# Fitting an antibody to a mixed polar and hydrophobic site on a DUF4325 protein

How do you grip a surface where charged side chains, exposed backbone and hydrophobic groups sit side by side? Covering a hydrophobic group usually pays, but covering a polar one strips away its water, and the binder has to offer something in return. That is our problem with this target, an archaeal DUF4325 domain-containing protein. Every structure and binding outcome here is a computed prediction, and none comes from an experiment.

Here is the target: MITCQSETILSLRAQVSSNLALRYSADDLFDYINNLNESRIVLDFSGIESITRSFAHQYILNKSKSNKQIVECDVPINIKPMFELVERQHSNQRREAIIAI

And here is our starting antibody Fv: VH: EVQLVQSGAEVKKPGASVKVSCEASGYTLTSSFLNWVRQATGQGPEWMGWMNPKNGDTGYAQKFQGRVTLTGDTSISTAYMELSSLRSEDTAVYYCAREALDYGFLGVLYLDLWGRGTLVTVSS VL: DIVMTQSPSILSASVGDRVTITCRASQTIDYRLAWYQQKPAEAPKLLIYKASTLQSGVPSRFSGSGSGTEFTLTISSLQPDDFGIYYCQQRLPSQMNFGQGTKVEIK

The predicted pose of the binder on its target:
Amino acid sequence: MITCQSETILSLRAQVSSNLALRYSADDLFDYINNLNESRIVLDFSGIESITRSFAHQYILNKSKSNKQIVECDVPINIKPMFELVERQHSNQRREAIIAI
Amino acid sequence: EVQLVQSGAEVKKPGASVKVSCEASGYTLTSSFLNWVRQATGQGPEWMGWMNPKNGDTGYAQKFQGRVTLTGDTSISTAYMELSSLRSEDTAVYYCAREALDYGFLGVLYLDLWGRGTLVTVSS
Amino acid sequence: DIVMTQSPSILSASVGDRVTITCRASQTIDYRLAWYQQKPAEAPKLLIYKASTLQSGVPSRFSGSGSGTEFTLTISSLQPDDFGIYYCQQRLPSQMNFGQGTKVEIK
């Protein structure tokens, strides 16, 4: 079955950069996302070449606080390990859902 | 005692409409999206669409675009699925189901709570 | 659209057997896969999400594995309560598709 409407696809490369380096870039991304009208946002990771721990950490934190349903697609294989590392550190801190205003 | 309580079985004639209700009990309706899935006898589940109770936003499966309307009324913690221009092929059990989000990276959307289903029979 | 293909369609096994059900996606879905169990006259019940994470309250004899295009559900020691139909399900941004189902019958 095909959903034919309501989901927004954002190119992460176009919205930020092919090299995801700065913590503030993750903040700017989520400021933009959180002001969209759509409830479900698809982030397209096509063309992303690199990521820093600082960006990945801030991304995960901001995602946990967002009221949007954010779904990542086309994530390059070389990017996944950084997110998995940061995700383990984040879950060990046992964050409450109320922080995700 | 978290549950989704659906309205009772319906019998309809071809060309009519049906509106099935789904009441959230034991959790806050607006905390998650609701999906509607139907299942004809002897067949697998068929996704119809999702609805965000917070703002009324929806996404419909292509097959049902133009015939299905998903709505909610947060004041009574209830979601609705309306299907118009009914045909005999629409005879099925209709489920509402709560969407859960894994907050991790590559978050996965899955249906963690289902109503018991509402049988809709379309016959002359 | 992404087609989800399960095998086998019907599986007959004895209590205590190790049972394996496979699900193939027509293109990669990473680990965006869930498994559901449906008993007669009941709604589907979530067993596993994220390909391998067991839902709360599901017996540990159930396990899932795989990523990309090929996934398995394993029941390590089949119990009488485990007969029914099993569905895999994927969720991409614009679609949600279920497999056609695998019926597990007790011999």

Numbering runs sequentially along each chain, without an antibody scheme. Antibody residues carry the label VH or VL, and unlabeled residues belong to the target.

At the outset, CDR-H1 and CDR-H2 gather around target S39 and R40. CDR-H3 reaches past E72 toward the helical residues Y59, K63 and F83, while the VL loops meet E7, V42, E72 and K80. We compare each new design with the working design, meaning the best one so far.

## VH F105S/L109F

We begin in CDR-H3 with VH F105S/L109F, which comes out behind in the prediction. VH F105 nestles among target F45, Y59, E72, V75 and F83, whereas VH L109 only grazes R40, Q69 and V71. The variant cannot be placed reliably on the target. Losing the ring from that largely hydrophobic patch is a plausible cause, but we cannot separate the two substitutions.

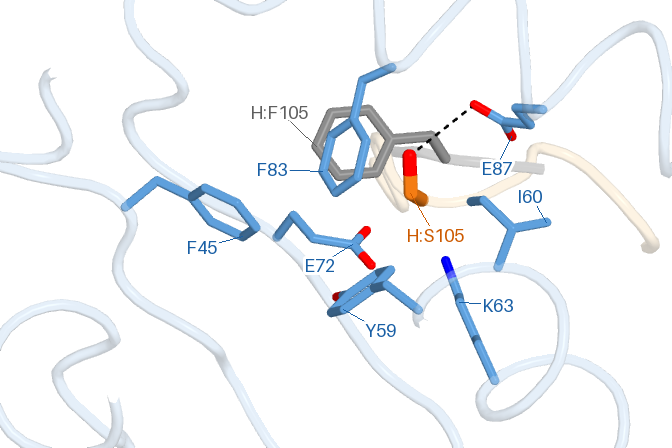
VH F105S near target F45, Y59 and F83, with the old side chain gray, the new one orange and target residues blue. Throughout, dashed lines are the polar contacts of just the one model drawn; the text follows the consensus of the predictions, so the two can differ.

## VH G107S

VH G107S, in the same loop, is computed to be favorable. The glycine hardly reaches target K63 and E72. Serine hydrogen-bonds to K63 and the backbone of I70, rests against V71, and bonds to E72 through its own backbone. Farther off, VL S94 gains a hydrogen bond to the Q5 backbone. A small hydroxyl seems well suited to the polar groups along this strand, and this becomes our working design.

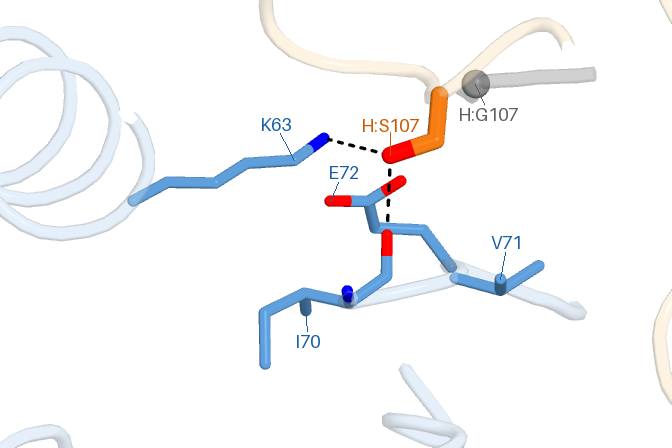
VH G107S beside target K63, I70, V71 and E72.

## VH L109H

With VH L109H, the design comes out behind in the prediction. Where leucine skims target R40, Q69 and V71, histidine settles against Q69. Contacts appear elsewhere with S64, M1 and I2, while the bond from VL S94 to Q5 disappears. These changes do not readily explain the setback. We keep leucine.

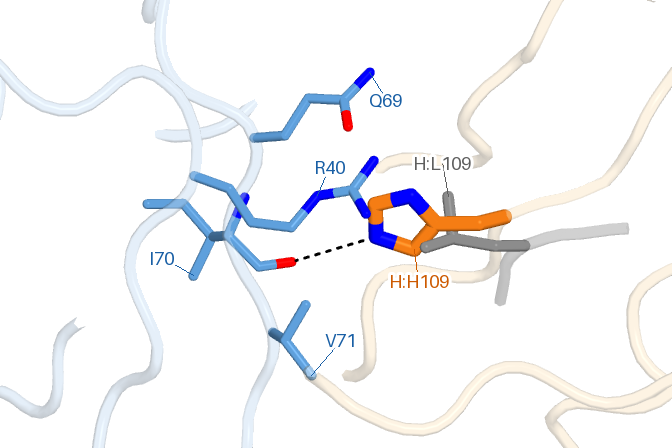
VH L109H with target R40, Q69, I70 and V71.

## VH F105V

VH F105V is computed to be unfavorable. This time the phenylalanine lying against target F45, Y59 and F83 changes alone, and no dependable binding geometry emerges. Valine is hydrophobic but short and branched, so we can infer that the patch also calls for reach or a flat aromatic face.

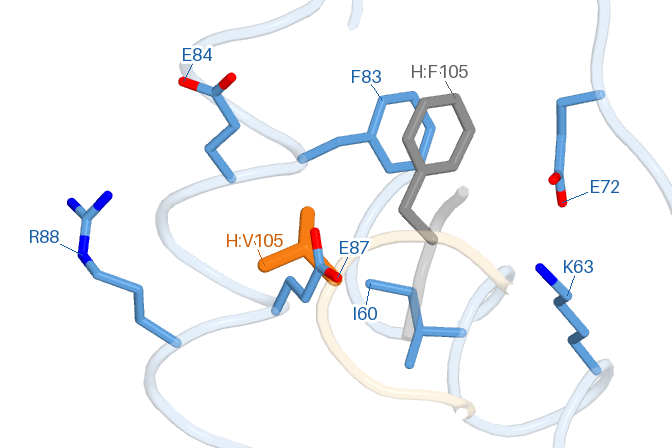
VH F105V laid onto the earlier design's pose, near target I60, K63, E72 and F83.

## VH G104E / VL P93I

Pairing VH G104E with VL P93I puts the design far behind in the prediction. The glycine's backbone hydrogen-bonds to target K63, and the proline, in CDR-L3, lies against V42 and V71. The new contacts are too uncertain to describe. Glycine permits unusual backbone angles and proline restricts them, so either substitution might reshape a contacting loop.

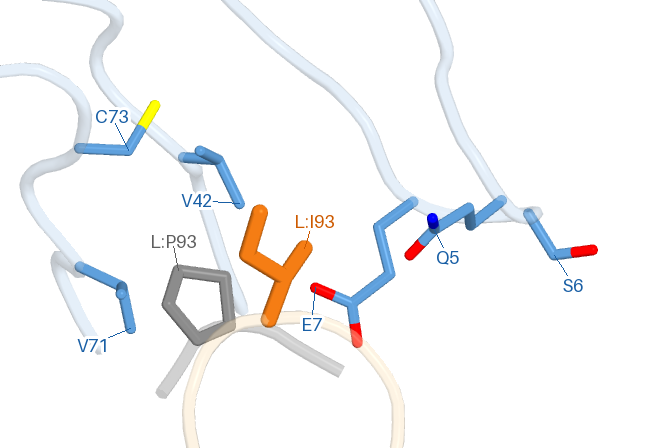
VL P93I near target Q5, E7, V42 and V71.

## VH E99Y / VL R91V

The combination of VH E99Y and VL R91V is computed to be strongly unfavorable. Both positions face target R40. VH E99 forms a salt bridge with it and hydrogen-bonds to Q69, while VL R91 brings a like charge close. The variant has no trustworthy placement. Losing the salt bridge may outweigh any relief from repulsion, though neither substitution is tested alone.

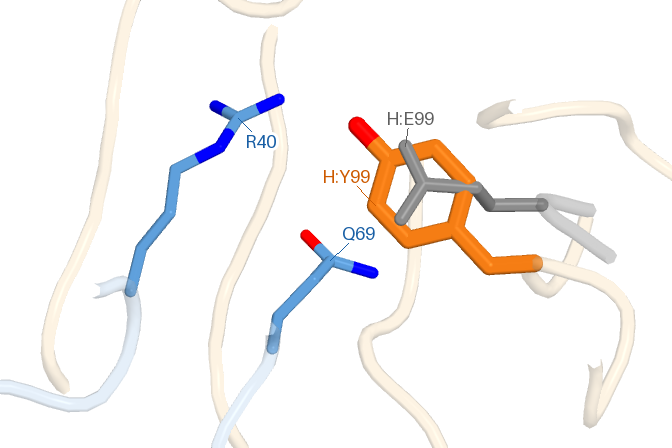
VH E99Y with target R40 and Q69.

## VH N55R / VL S94E

VH N55R with VL S94E comes out about level in the prediction. In CDR-H2, arginine preserves the hydrogen bond to target S39 and adds one to the N37 backbone, but approaches the positive K68. In CDR-L3, glutamate trades the bond to Q5 for contact with S6. Some packing around S39 and R40 is lost, and some on Q69 is gained. These effects may cancel, and the working design stands.

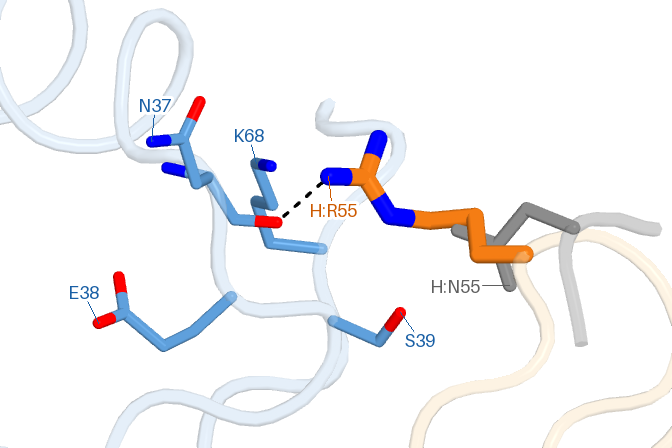
VH N55R among target N37, E38, S39 and K68.

## VH D102E

VH D102E, in CDR-H3, is computed to be roughly neutral. Aspartate sits near the like charge of target E87, and the longer glutamate makes no lasting contact. Moving that charge without finding it a partner apparently buys little, so aspartate stays.

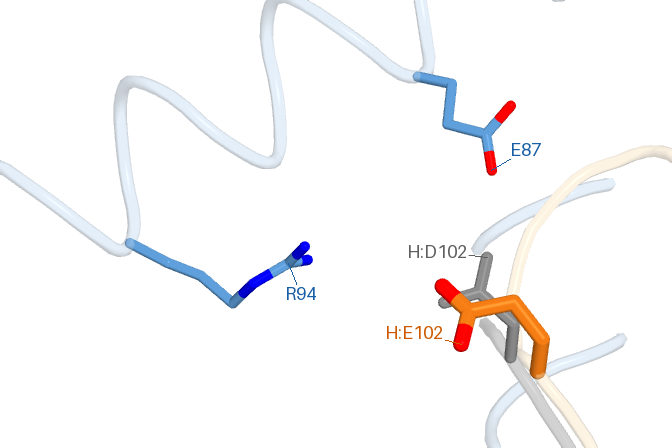
VH D102E with target E87 and R94.

## VH L106N

The design carrying VH L106N falls behind in the prediction. In the working design, this CDR-H3 leucine only brushes target K63, E72, V75 and E87, yet with asparagine the bound arrangement becomes uncertain. Such light contacts explain little, although a nonpolar neighbor for VH F105 may help the loop sit in place.

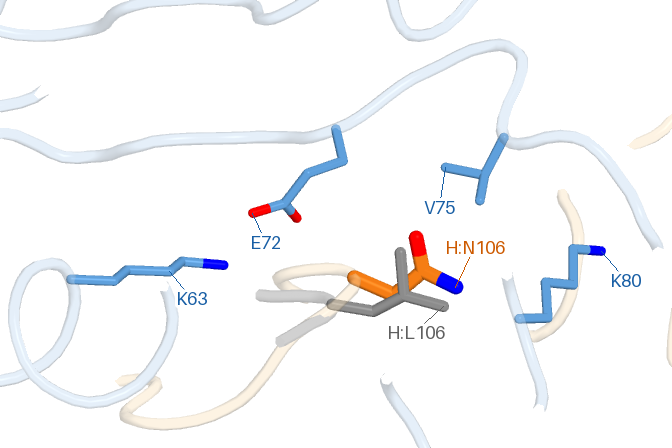
VH L106N near target K63, E72, V75 and K80.

## VH F105G

Now take VH F105G, which is computed to be strongly unfavorable. Glycine leaves no side chain to cover target F45, Y59, V75 and F83, and the model offers no convincing complex. The drop is larger than with valine, perhaps because glycine both vacates the patch and loosens the loop.

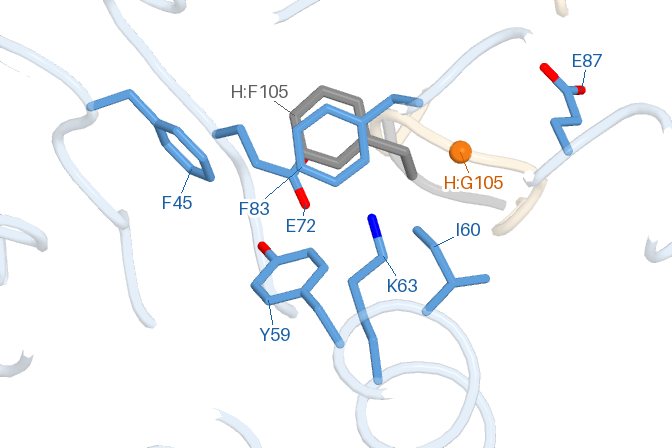
VH F105G with target F45, Y59, E72 and F83.

## VH F33R / VL R91K

Together, VH F33R and VL R91K come out far behind in the prediction. The ring of VH F33, in CDR-H1, lies against target S39, R40 and Q69. We have no reliable view of the variant, but arginine would add positive charge beside R40 while the VL lysine retains the charge already there. Repulsion and lost packing are both reasonable suspects.

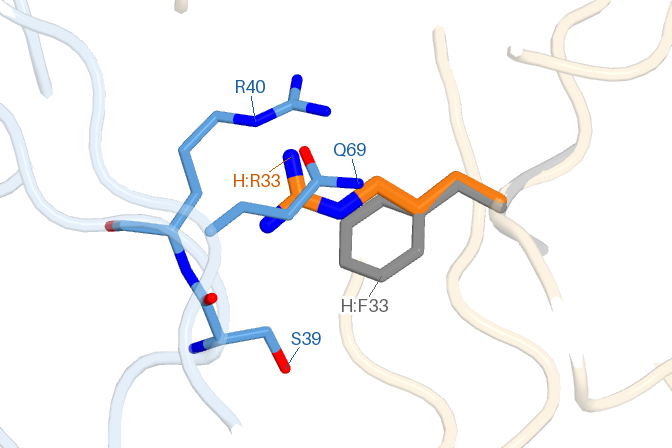
VH F33R laid onto the earlier design's pose, beside target S39, R40 and Q69.

## VH Y103S / VL R91N

Together, VH Y103S and VL R91N come out ahead in the prediction. In CDR-H3, the tyrosine's contact with target R94 gives way to a serine that just reaches K63. In CDR-L3, asparagine makes no steady contact, but the positive charge beside R40 is gone. Meanwhile VH W50 gains packing with S39, and VH L101 with Q69. Relief of repulsion is an appealing explanation, though the credit belongs to the pair. We carry both forward.

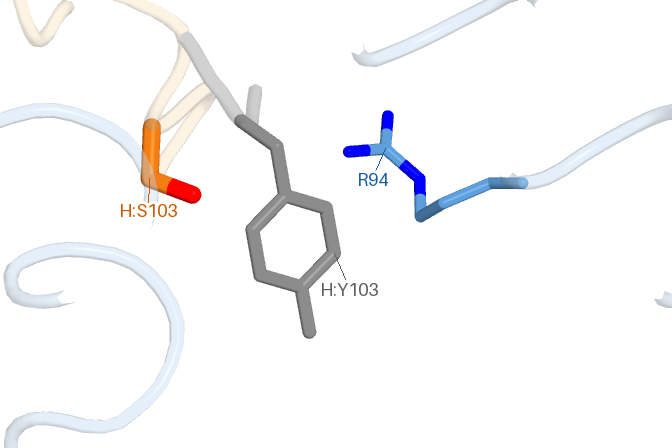
VH Y103S with target R94.

## VH S103T/F105N

VH S103T/F105N is computed to be unfavorable. Threonine, like serine, scarcely meets target K63. Asparagine lies against F83 and E87 but gives up the ring's contacts with F45, Y59, E72 and V75, and neighboring VH G104 loses its bond to K63. A polar amide seems a poor match for this patch, in keeping with the other replacements of VH F105, although threonine may contribute.

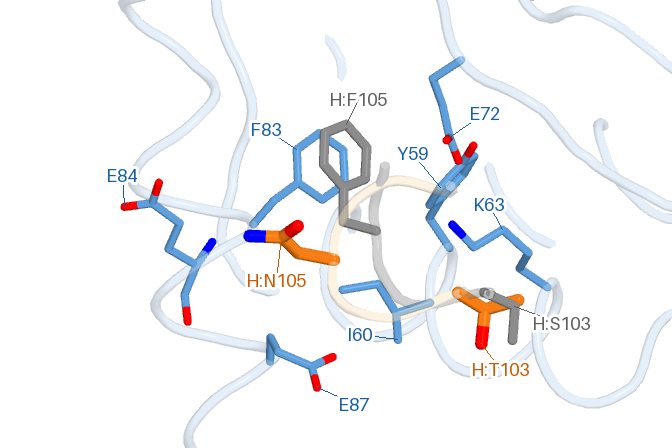
VH S103T/F105N near target Y59, K63, F83 and E87.

## VH F33L

On its own, VH F33L lands far behind in the prediction. Leucine keeps contact with target Q69 but lets go of S39 and R40. The hydrogen bonds from VH N55 to S39 and from VL S94 to Q5 also vanish. Hydrophobicity alone appears insufficient here, and a broad, flat ring may support the polar contacts around it.

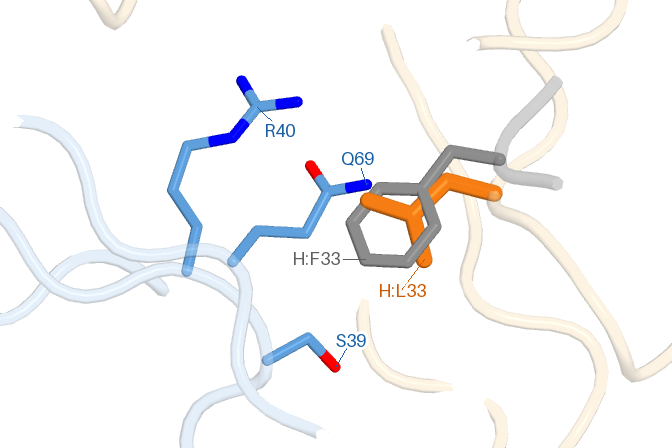
VH F33L beside target S39, R40 and Q69.

## VH D57N/G104S

The pair VH D57N/G104S is computed to be unfavorable by a wide margin. In CDR-H2, aspartate hydrogen-bonds to both the side chain and backbone of target S39, whereas asparagine merely skirts N37, E38 and S39. The new serine keeps glycine's backbone bond to K63. The visible loss therefore points toward the carboxylate, a stronger acceptor than an amide, but replacing glycine could carry its own conformational cost.

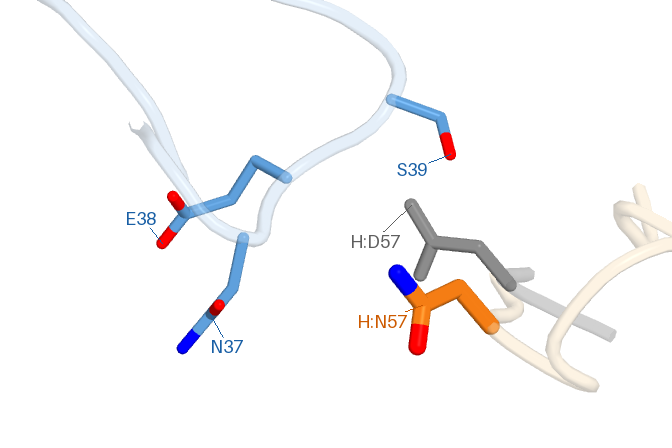
VH D57N with target N37, E38 and S39.

## VH L101Y

Back in CDR-H3, VH L101Y is computed to be favorable. Tyrosine keeps leucine's packing against target Q69 and adds a hydrogen bond to the I70 backbone. Nearby, VH L106 shifts its contact from E72 to V75, and VL R32 gains a salt bridge with E72. The likely benefit is that one side chain both covers the strand and satisfies its backbone. Tyrosine joins the working design.

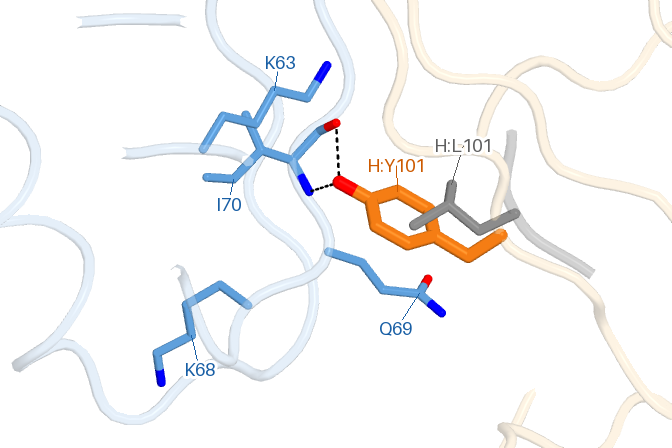
VH L101Y near target K63, K68, Q69 and I70.

## VH S107N

VH S107N comes out far behind in the prediction. Asparagine retains serine's contacts with target K63, I70 and V71, but its backbone no longer bonds to E72. The VL R32 salt bridge to E72 goes too, as does the packing of VH L106 with V75 and VL L92 with C4. The larger side chain may push the loop out of position, and serine stays.

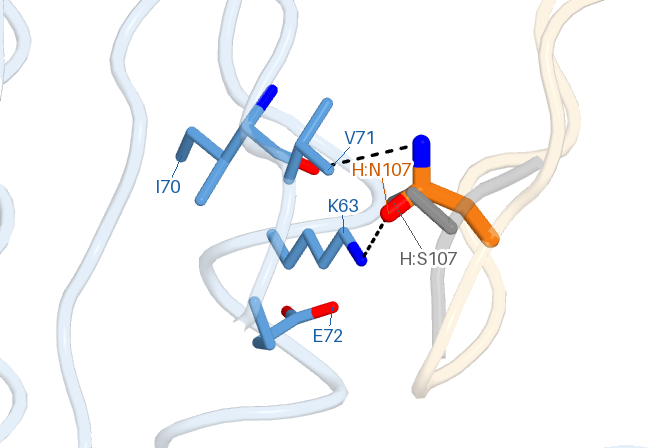
VH S107N beside target K63, I70, V71 and E72.

## VH L101Y/Y103S/G107S with VL R91N

Our best design overall combines VH L101Y/Y103S/G107S with VL R91N. It comes out far ahead of the start in the prediction, with moderate confidence in its modelled interface.

Its sequence is: VH: EVQLVQSGAEVKKPGASVKVSCEASGYTLTSSFLNWVRQATGQGPEWMGWMNPKNGDTGYAQKFQGRVTLTGDTSISTAYMELSSLRSEDTAVYYCAREAYDSGFLSVLYLDLWGRGTLVTVSS VL: DIVMTQSPSILSASVGDRVTITCRASQTIDYRLAWYQQKPAEAPKLLIYKASTLQSGVPSRFSGSGSGTEFTLTISSLQPDDFGIYYCQQNLPSQMNFGQGTKVEIK

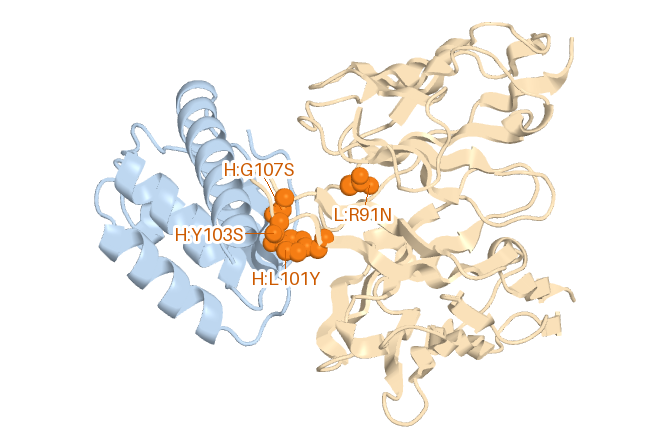
The whole final complex, with the target pale blue, the antibody pale orange and the side chains that differ from the start as orange spheres.

So what does this target want? The predictions favor aromatic rings at VH F105, against the patch formed by target F45, Y59, V75 and F83, and at VH F33, against S39, R40 and Q69. Along the strand from Q69 to E72, they favor hydroxyl-bearing side chains that reach the backbone: a small serine at VH 107 and a tyrosine at VH 101.

On the less direct evidence of paired substitutions, they also favor acids at VH D57 and VH E99, facing S39 and R40, and a neutral VL N91 together with a small VH S103. VH G104 and VL P93 are best left alone on the same grounds.

For predicted binding, avoid shrinking either phenylalanine, crowding VH 107, making VH L106 or VH L109 polar, and probably placing positive charge near R40. The favored binder covers the hydrophobic patch with a ring and gives the surrounding polar groups partners of a fitting size.